# Tuning an antibody against a YkoF-domain protein

The starting design was an antibody Fv that sat across a mostly helical surface of its target, a thiamin/hydroxymethyl pyrimidine-binding YkoF putative domain-containing protein from Moorellaceae. All structures and outcomes here were computed, and none was measured in an experiment.

Target: MMLACQLSLYPLGTAAYTPVIKEAVAALEQSGVEVEVNAMSTIIRGEEEAIWRAARQLFRVAADRGEAVLIMTVSNRCGCKVATG

Starting design: VH: QVHLVQSGAEVKKPGASVKVSCKASGYTSTSYYMHWVRQAPGQRLEWMGWIYLKYDDERYSQKFQDRVTITRDTSASTAYMELSSLRSEDTAVYYCALADYRDLGLEFPIWGQGTMVTVSS VL: DIVMTQSPDSLAVSLGERATINCKSSQNLYRSYVEKNRLAWYQQKPGQPPKLLFYWASTRASGVPDRFSGSGSGTDFTLTISSLQAEDVAVYYCHQSYSGDNTFGGGTKVEIK

The two are predicted to dock like this:
């Protein structure tokens, strides 16, 4: 089953949150799912099992630095893989 | 400094399995990816997969995903790579390598010594 | 899959002369959010594991001599040895880590002329 997932990660208790988010995004980029990072959120698309694993790894990387909140919106509508050049 | 020590050379027959170990020492953090990379004689390096040592989370290359299993011990100091249904073309040196995501470097600064696996009838 | 193409396959260079090794990827290796080219260079001598020379295309790994330099971005990358030494005889590999499906170039064997 193909999914689309919007991810918003919020590190807690640190003013230096940008390095934490960059580390988490770097780990997400290694997950093998399609990753689109924009000004408002991160969108990932792929097979269901891969999406759950990617989101879990993203959170775990942030959790290594401290407390965090992850907001996920998951849909099976238009989870199509986008061709990129 | 961090050192990776792998198990010794193996000789196997076609259809068997092999399990190679990689022990990390000289560090206290488990925030590392342990990668497995093989190299057949005279060939390029070929990535097989990784495990994140802290959480036992793993990813495999599409080529090997049906035959490879990467695991770790409970201390997260030793990783294992098991390759099943061996063929003669699986004859190679198998390496473990560490990457540290916390520096945004996902390249491999630290390698094990390699484990020769020979598959022959 | 990202195909990594190295050229030349082999290179013979006189001691003290410049050696230039090229690597081309089938797609752009730049990750804009983290601001990194996911390209690395390794040196491998016979019977030894690879040794990391450069990561992020141009960032020198610890202990790598100043005569080595890494450059390039996007799809075209270069490893240069400004003055070849005897100990630099090895096979050199590029490596991409863009999307987690790591692939390596075919290698460039560097020899003394």
């Amino acid at each position: 089953m193909m999914l689309a997932c919007q991810l918003s990660l919020y590190p807690l208790g640190t003013a230096a949150y940008t390095p934490v988010i960059k580390e988490a995004v770097a780990a997400l980029e290694q997950s093998g799912v399609e990753v689109e990072v924009n000004a408002m959120s991160t969108i990932i698309r792929g097979e269901e099992e891969a999406i759950w694993r990617a989101a879990r790894q993203l959170f775990r990387v942030a959790a290594d630095r401290g407390e965090a909140v992850l907001i996920m919106t998951v849909s099976n509508r238009c989870g199509c893989k986008v061709a990129t050049g | 400094q961090v050192h990776l020590v792998q198990s010794g050379a193996e000789v196997k027959k076609p259809g068997a399995s092999v399990k190679v170990s990689c022990k990390a020492s000289g560090y206290t953090s488990t925030s590392y990816y342990m990668h497995w990379v093989r190299q057949a004689p005279g060939q390029r390096l070929e990535w097989m997969g990784w495990i994140y040592l802290k959480y036992d989370d793993e990813r495999y290359s599409q080529k090997f995903q049906d035959r490879v299993t990467i695991t770790r011990d409970t201390s997260a100091s030793t990783a294992y790579m098991e390759l099943s249904s061996l063929r003669s073309e699986d004859t190679a040196v198998y390496y473990c390598a560490l990457a540290d995501y916390r520096d945004l470097g996902l390249e491999f600064p630290i390698w094990g010594q390699g484990t020769m696996v020979t598959v022959s009838s | 899959d990202i195909v990594m193409t190295q050229s030349p396959d082999s290179l013979a260079v006189s001691l003290g002369e410049r050696a230039t090794i090229n690597c081309k990827s089938s797609q752009n290796l730049y990750r804009s959010y983290v601001e990194k080219n996911r390209l690395a260079w390794y040196q491998q001598k016979p019977g030894q594991p690879p040794k990391l020379l450069f990561y992020w295309a141009s960032t020198r790994a610890s202990g790598v001599p100043d005569r080595f330099s890494g450059s390039g971005s996007g799809t075209d990358f270069t490893l240069t040895i400004s003055s070849l030494q005897a100990e630099d005889v090895a096979v050199y590999y590029c490596h991409q880590s863009y999307s987690g499906d790591n692939t390596f170039g075919g290698g460039t064997k560097v020899e003394i002329k």

Antibody residues carry H: or L: for the heavy or light chain, and target residues have no prefix. Numbering runs sequentially along each chain.

CDR-H2 met one target helix with complementary charges, H:D57 facing R53 and R56, and H:K54 facing D64. CDR-H3 and the light chain covered the helical stretch from I21 to S31. There, L:Y33 lay on a largely nonpolar patch, while L:R31 and L:E35 formed salt bridges with E29 and K22. Each mutant was compared with the reference, meaning the best design up to that point.

## Mutant 1

H:Y32S/L:R38Y was predicted to weaken binding greatly. H:Y32 had made no consistent target contact, and L:R38 had only grazed A26. The mutant could not be placed reliably on the target, and those sparse contacts did not explain why.

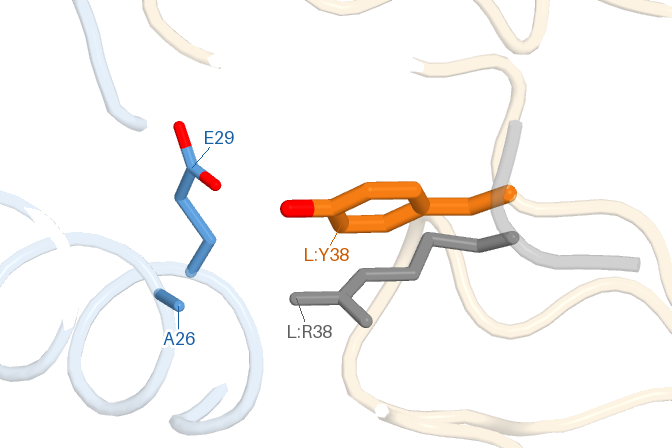
L:R38Y near A26 and E29, with the old side chain in gray, the new one in orange and target residues in blue. Each close-up shows one of several predicted models, with close polar atoms joined by dashes; the description keeps to bonds found in a majority of the models.

## Mutant 2

With H:Y101W/L:R38Y, computed binding fell sharply. H:Y101 had rested on V61 and hydrogen-bonded to D64, whereas the mutant had no dependable binding position. Tryptophan is bulkier and lacks the tyrosine hydroxyl, but L:R38Y, shared with the previous mutant, could also have been responsible.

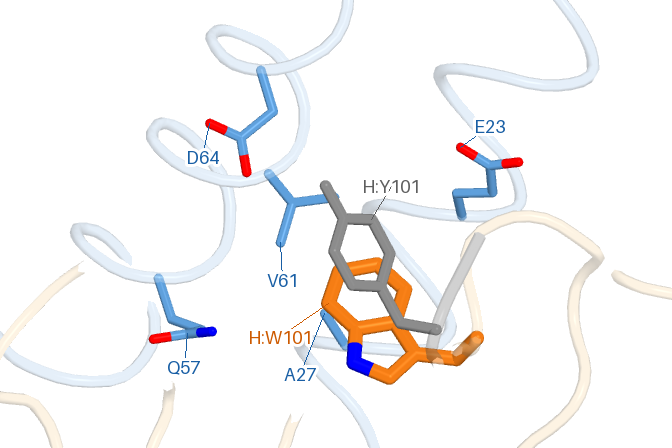
H:Y101W among target residues E23, A27, Q57, V61 and D64.

## Mutant 3

H:D57N/H:R102P was expected to hurt. H:D57 had formed salt bridges with R53 and R56, while the neutral asparagine leaned on Q57 and hydrogen-bonded to it. H:R102 had only brushed the target, as did its replacement. Losing a negative charge beside the arginines was a plausible cause, though proline may also have constrained CDR-H3.

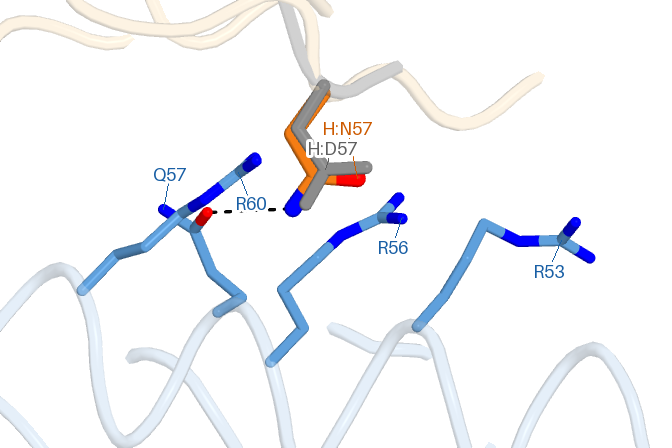
H:D57N beside target residues R53, R56, Q57 and R60.

## Mutant 4

The H:Y101R/H:L106E/L:Y33R mutant was predicted to bind far worse. H:Y101 had packed against V61, H:L106 against Q30, and L:Y33 against I21, K22, V25 and V37. No trustworthy complex emerged once all three were charged. Burying charge is costly, which may explain the result without singling out one substitution.

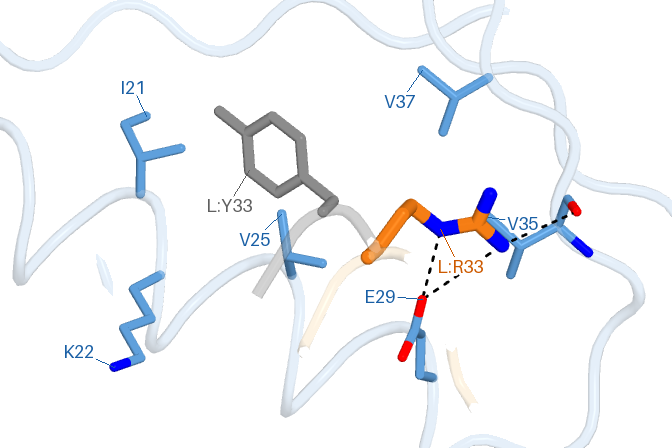
L:Y33R at the target patch around I21, K22, V25 and V37.

## Mutant 5

L:R31L/L:Y98R was predicted to be very harmful. Leucine could not reproduce the salt bridge from L:R31 to E29. L:Y98 had bonded to Q30 through its backbone, making the role of its side chain less clear. The mutant's placement was too uncertain to read new contacts, and the starting design remained the reference.

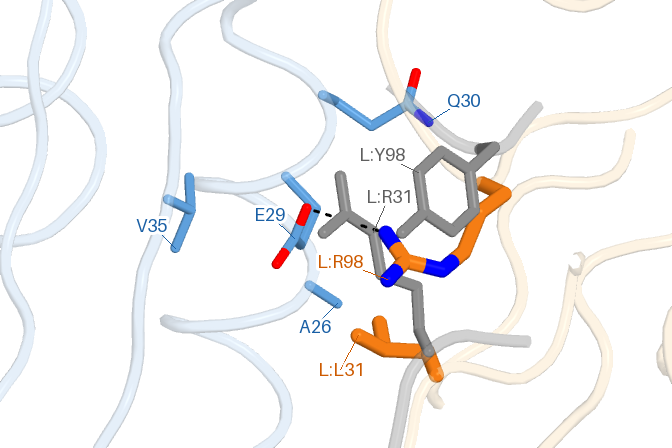
L:R31L/L:Y98R with target residues A26, E29, Q30 and V35.

## Mutant 6

Computed binding went up with H:Y52R/H:K54Y/H:L106F, which became the reference. The salt bridge to D64 passed from H:K54 to H:R52, replacing the hydrogen bond from H:Y52, and H:Y54 found no lasting partner. H:T30 also gained a hydrogen bond to D64.

Where H:L106 had packed only against Q30, the larger phenylalanine reached A26 and A27 too. These gains may have outweighed the loss of contacts from L:V34 to K22 and L:Y98 to Q30, but the credit could not be divided among the substitutions.

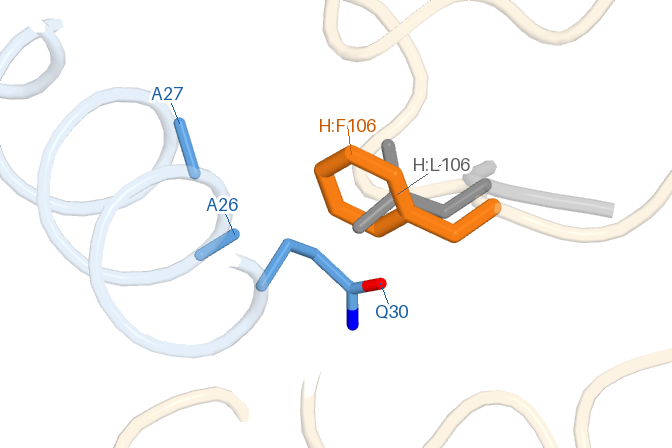
H:L106F alongside target residues A26, A27 and Q30.

## Mutant 7

On its own, H:R52L was predicted to strengthen binding, and it was carried forward. Leucine gave up the salt bridge to D64 and settled against Q57. H:T30 added packing against D64, while H:Y101 lost its packing with E23. A salt bridge must repay the cost of stripping water from its charges, so a compact nonpolar side chain may have been the better bargain here.

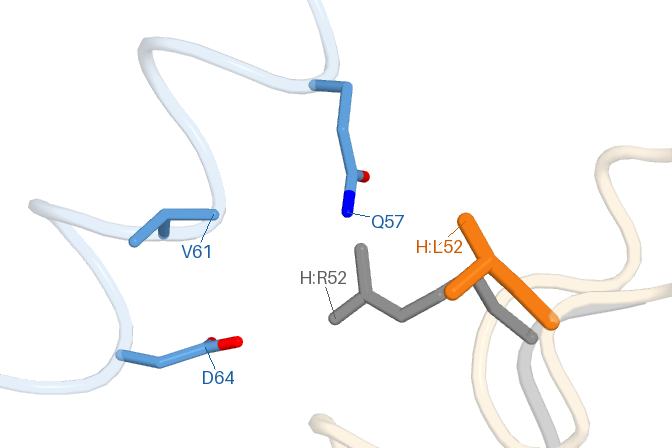
H:R52L near target residues Q57, V61 and D64.

## Mutant 8

H:Y33W/H:L52R/L:S99G was expected to hurt badly. H:Y33W exchanged a hydrogen bond to Q57 for packing against Q30, and H:R52 returned to D64. L:S99G lost a backbone-to-backbone hydrogen bond with G32, perhaps because glycine loosened the loop. The L:E35 salt bridge to K22 also disappeared. The arginine undid the previous gain, but its share of this larger decline was unknown.

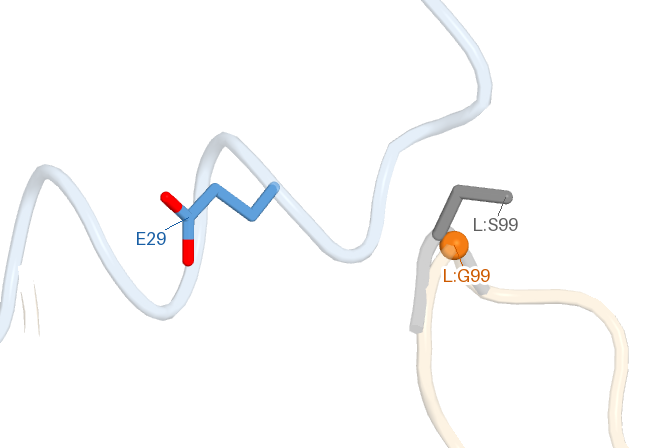
L:S99G with target residue E29.

## Mutant 9

The single substitution L:R31Y sent computed binding steeply down. Tyrosine still lay against E29 but could not form the arginine's salt bridge. Packing was also lost between L:Y33 and I21, H:L104 and K22, and H:T30 and D64. This suggested that arginine's charge or flexible reach helped seat the wider interface.

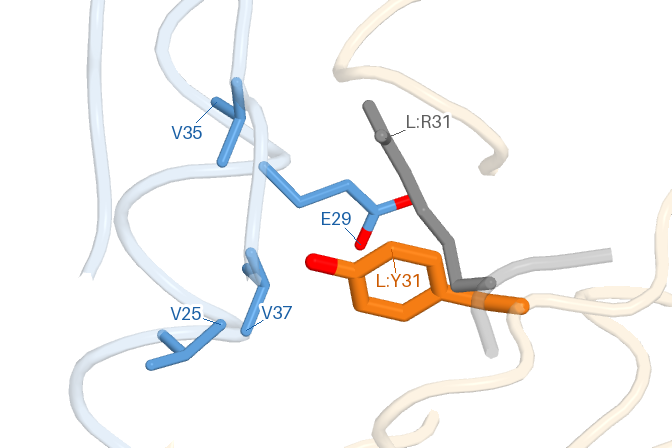
L:R31Y among target residues V25, E29, V35 and V37.

## Mutant 10

H:Y101L was predicted to be harmless, with no clear gain, so the reference kept its tyrosine. Leucine retained the contact with V61 and added E23, A26 and A27, while L:S99 lost its backbone bond to G32. The changes may have offset each other: touching more residues need not improve a design.

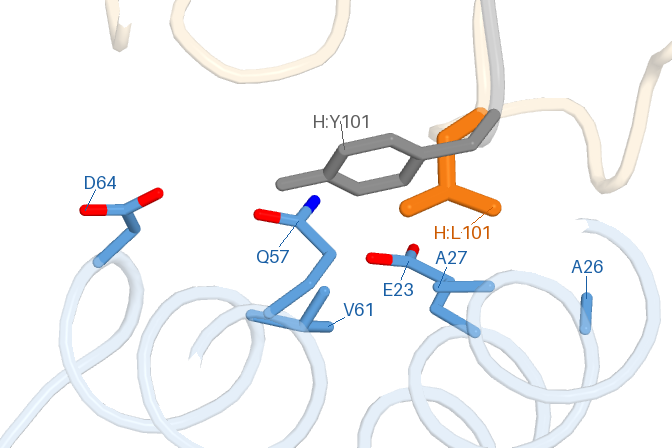
H:Y101L with nearby target residues, including E23, A26, A27 and V61.

## Mutant 11

L:Y33V/L:V34Y/L:G100Y was predicted to weaken binding substantially. The smaller L:V33 held on to V25 and V37 but no longer covered I21 or K22. The new tyrosines both found partners, L:Y34 at K22, A26 and E29, and L:Y100 at Q30 and G32. However, the L:E35 salt bridge and the L:S99 backbone bond were lost, and H:R59 came close to the similarly charged R53. The added bulk may have displaced better interactions.

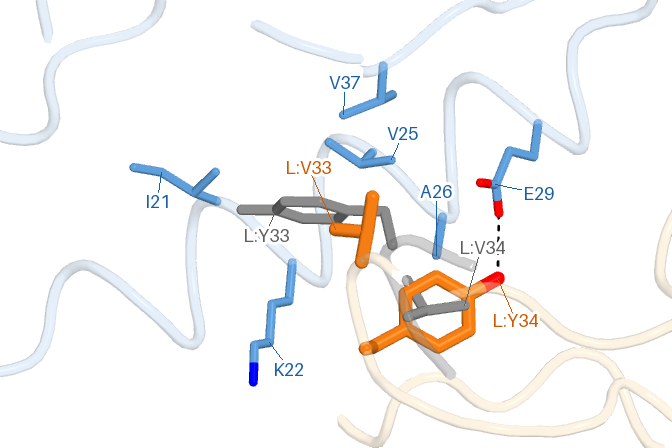
L:Y33V/L:V34Y facing target residues I21, K22, V25, A26, E29 and V37.

## Mutant 12

The H:R59N/L:S97A mutant was predicted to bind worse. H:R59 had hydrogen-bonded to the backbone of S31, which the shorter asparagine only skimmed. L:A97 preserved the bond to Q30, since it came from the antibody's backbone. That made H:R59N the likelier cause, although L:S99 also lost its bond to G32.

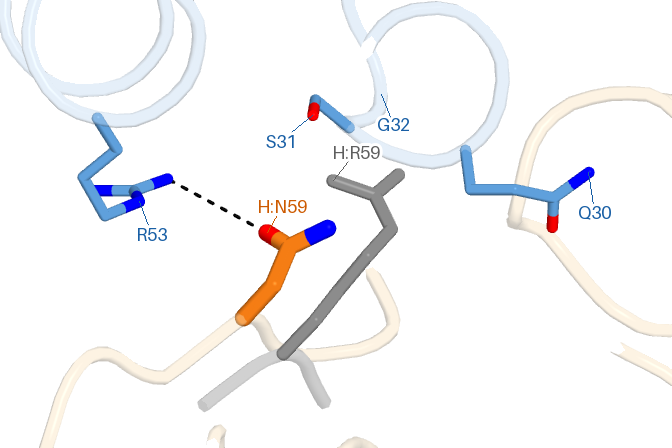
H:R59N near target residues Q30, S31, G32 and R53.

## Mutant 13

Computed binding dropped a long way with H:E58I/H:F106L/H:E107I. H:L106 kept Q30 but surrendered A26 and A27, and H:Y33 lost its hydrogen bond to Q57. Neither glutamate had engaged the target appreciably, and neither isoleucine did, so any effect from them was probably indirect. A new salt bridge from L:R38 to E29 did not make up the difference.

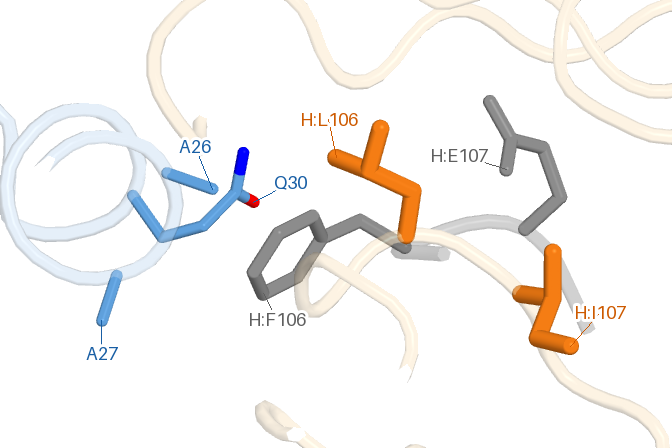
H:F106L/H:E107I with target residues A26, A27 and Q30.

## Mutant 14

H:T30A/H:Y33F was predicted to be harmful. Each substitution removed a hydroxyl, and the hydrogen bonds from H:T30 to D64 and H:Y33 to Q57 gave way to glancing contacts. H:Y55 also let go of D64, although H:R102 gained a salt bridge there. The lost polar network was probably worth more than this new pairing.

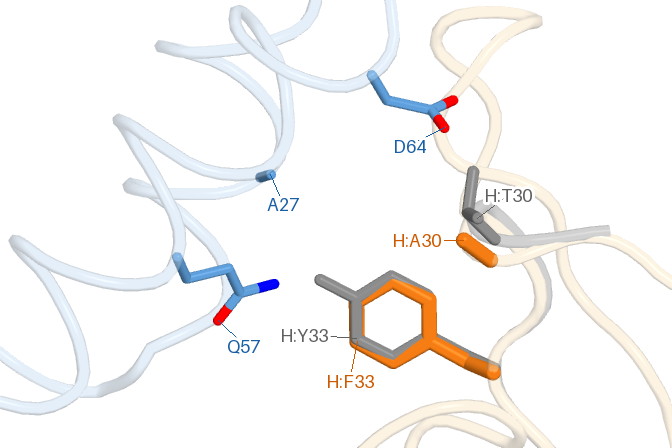
H:T30A/H:Y33F beside target residues A27, Q57 and D64.

## Mutant 15

H:Y101L/H:F106T was expected to help, and it became the reference. H:L101 packed against A26 and A27, whereas the tyrosine had rested on V61. H:T106 vacated those alanines and kept Q30. Elsewhere, H:Y33 lost its hydrogen bond to Q57.

H:Y101L alone had made little difference on the same reference, so adding threonine tipped the balance. The smaller side chain may have let leucine sit more comfortably over the alanines. Whether it would help without that leucine was not tested.

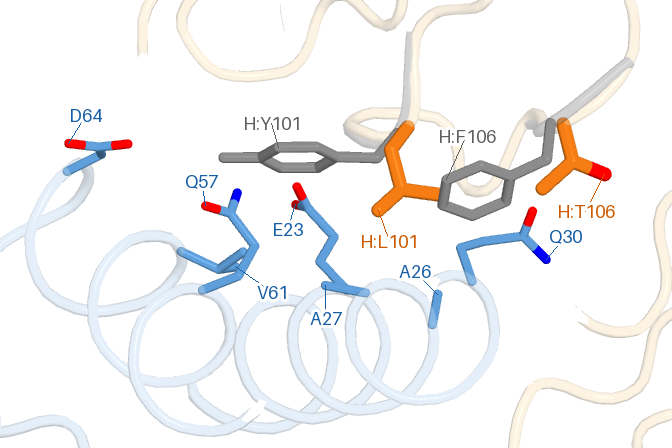
H:Y101L/H:F106T among target residues including A26, A27, Q30 and V61.

## Mutant 16

With H:L52M/L:E35R/L:G100A, the antibody was predicted to bind much worse. Methionine maintained the packing against Q57, and L:A100 made firmer contact with Q30 than glycine had. L:E35R, however, reversed a charge and erased the salt bridge to K22. That was the most obvious suspect, though it was not tested alone.

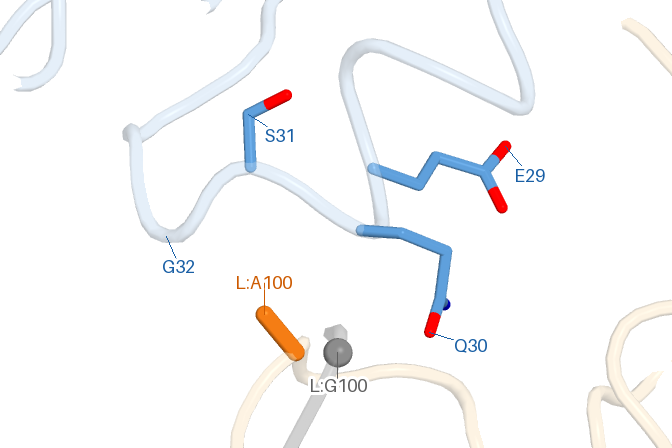
L:G100A next to target residues E29, Q30, S31 and G32.

## Mutant 17

H:W50Q/H:Y55S/H:R102F was expected to hurt severely. H:R102 had sat near the positive R65, and phenylalanine replaced that pairing with packing against V61, D64 and R65. But H:Y55S lost both its packing against R60 and its hydrogen bond to D64, while H:W50Q lost a faint contact with Q30. H:T30 and H:L52 also disengaged, suggesting that the removed aromatic rings had supported their neighbors.

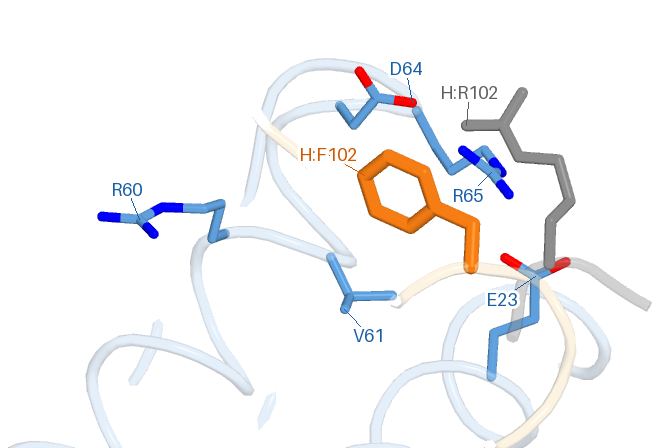
H:R102F near target residues E23, R60, V61, D64 and R65.

## Mutant 18

H:P109A left computed binding about the same and was not kept. Neither residue made sustained contact with the target, and the loop apparently tolerated losing the proline ring.

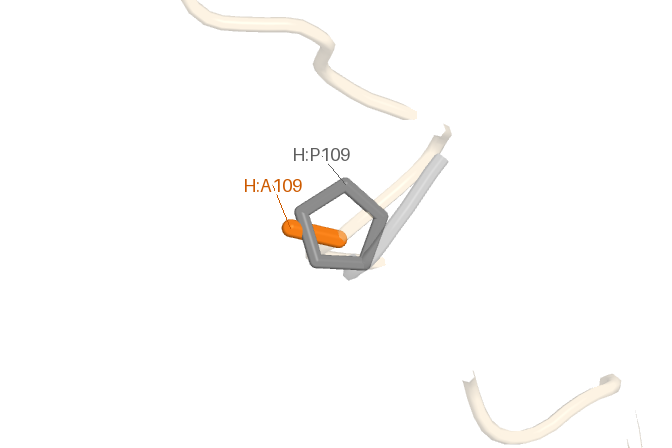
H:P109A, with no target residue close enough to be drawn.

## The final design

Mutant 15 was the best overall and was predicted to bind far better than the starting design. It carried H:Y52L/H:K54Y/H:Y101L/H:L106T with an unchanged light chain, and its interface was modelled with confidence.

Final design: VH: QVHLVQSGAEVKKPGASVKVSCKASGYTSTSYYMHWVRQAPGQRLEWMGWILLYYDDERYSQKFQDRVTITRDTSASTAYMELSSLRSEDTAVYYCALADLRDLGTEFPIWGQGTMVTVSS VL: DIVMTQSPDSLAVSLGERATINCKSSQNLYRSYVEKNRLAWYQQKPGQPPKLLFYWASTRASGVPDRFSGSGSGTDFTLTISSLQAEDVAVYYCHQSYSGDNTFGGGTKVEIK

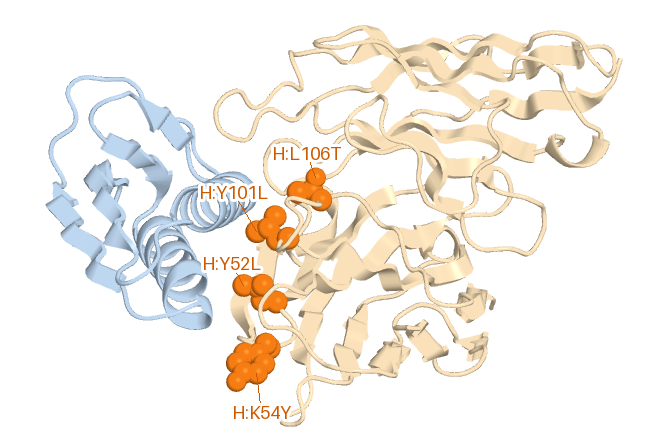
The final complex, with the target in pale blue, the antibody in pale orange and side chains that differ from the start as orange spheres.

## What this target wants from a binder

Along the helix from R53 to R65, the predictions favored mixed chemistry. Hydroxyl-bearing H:T30 and H:Y55 bonded to D64, with the tyrosine also lying against R60, and acidic H:D57 ended up paired with R56 and R60. Nonpolar H:L52 against Q57 was preferred to an arginine reaching for D64.

Over A26 and A27, they favored hydrophobic cover, best supplied by H:L101 with a small H:T106 beside it at Q30. The backbone of L:S97 also held Q30, and H:L104 lay against K22 and E23. In CDR-L1, the preferred arrangement was aromatic L:Y33 on the patch around I21, V25 and V37, acidic L:E35 opposite K22, and L:R31 against E29, although that last contact was packing without a salt bridge in the final model.

The clearest change to avoid was L:R31Y. Combined substitutions gave less direct warnings against L:R38Y, shortening H:R59, shrinking or charging L:Y33, reversing the charge of L:E35, neutralizing H:D57 and stripping the hydroxyls around D64. In these predictions, new contacts often failed to repay the loss of established ones.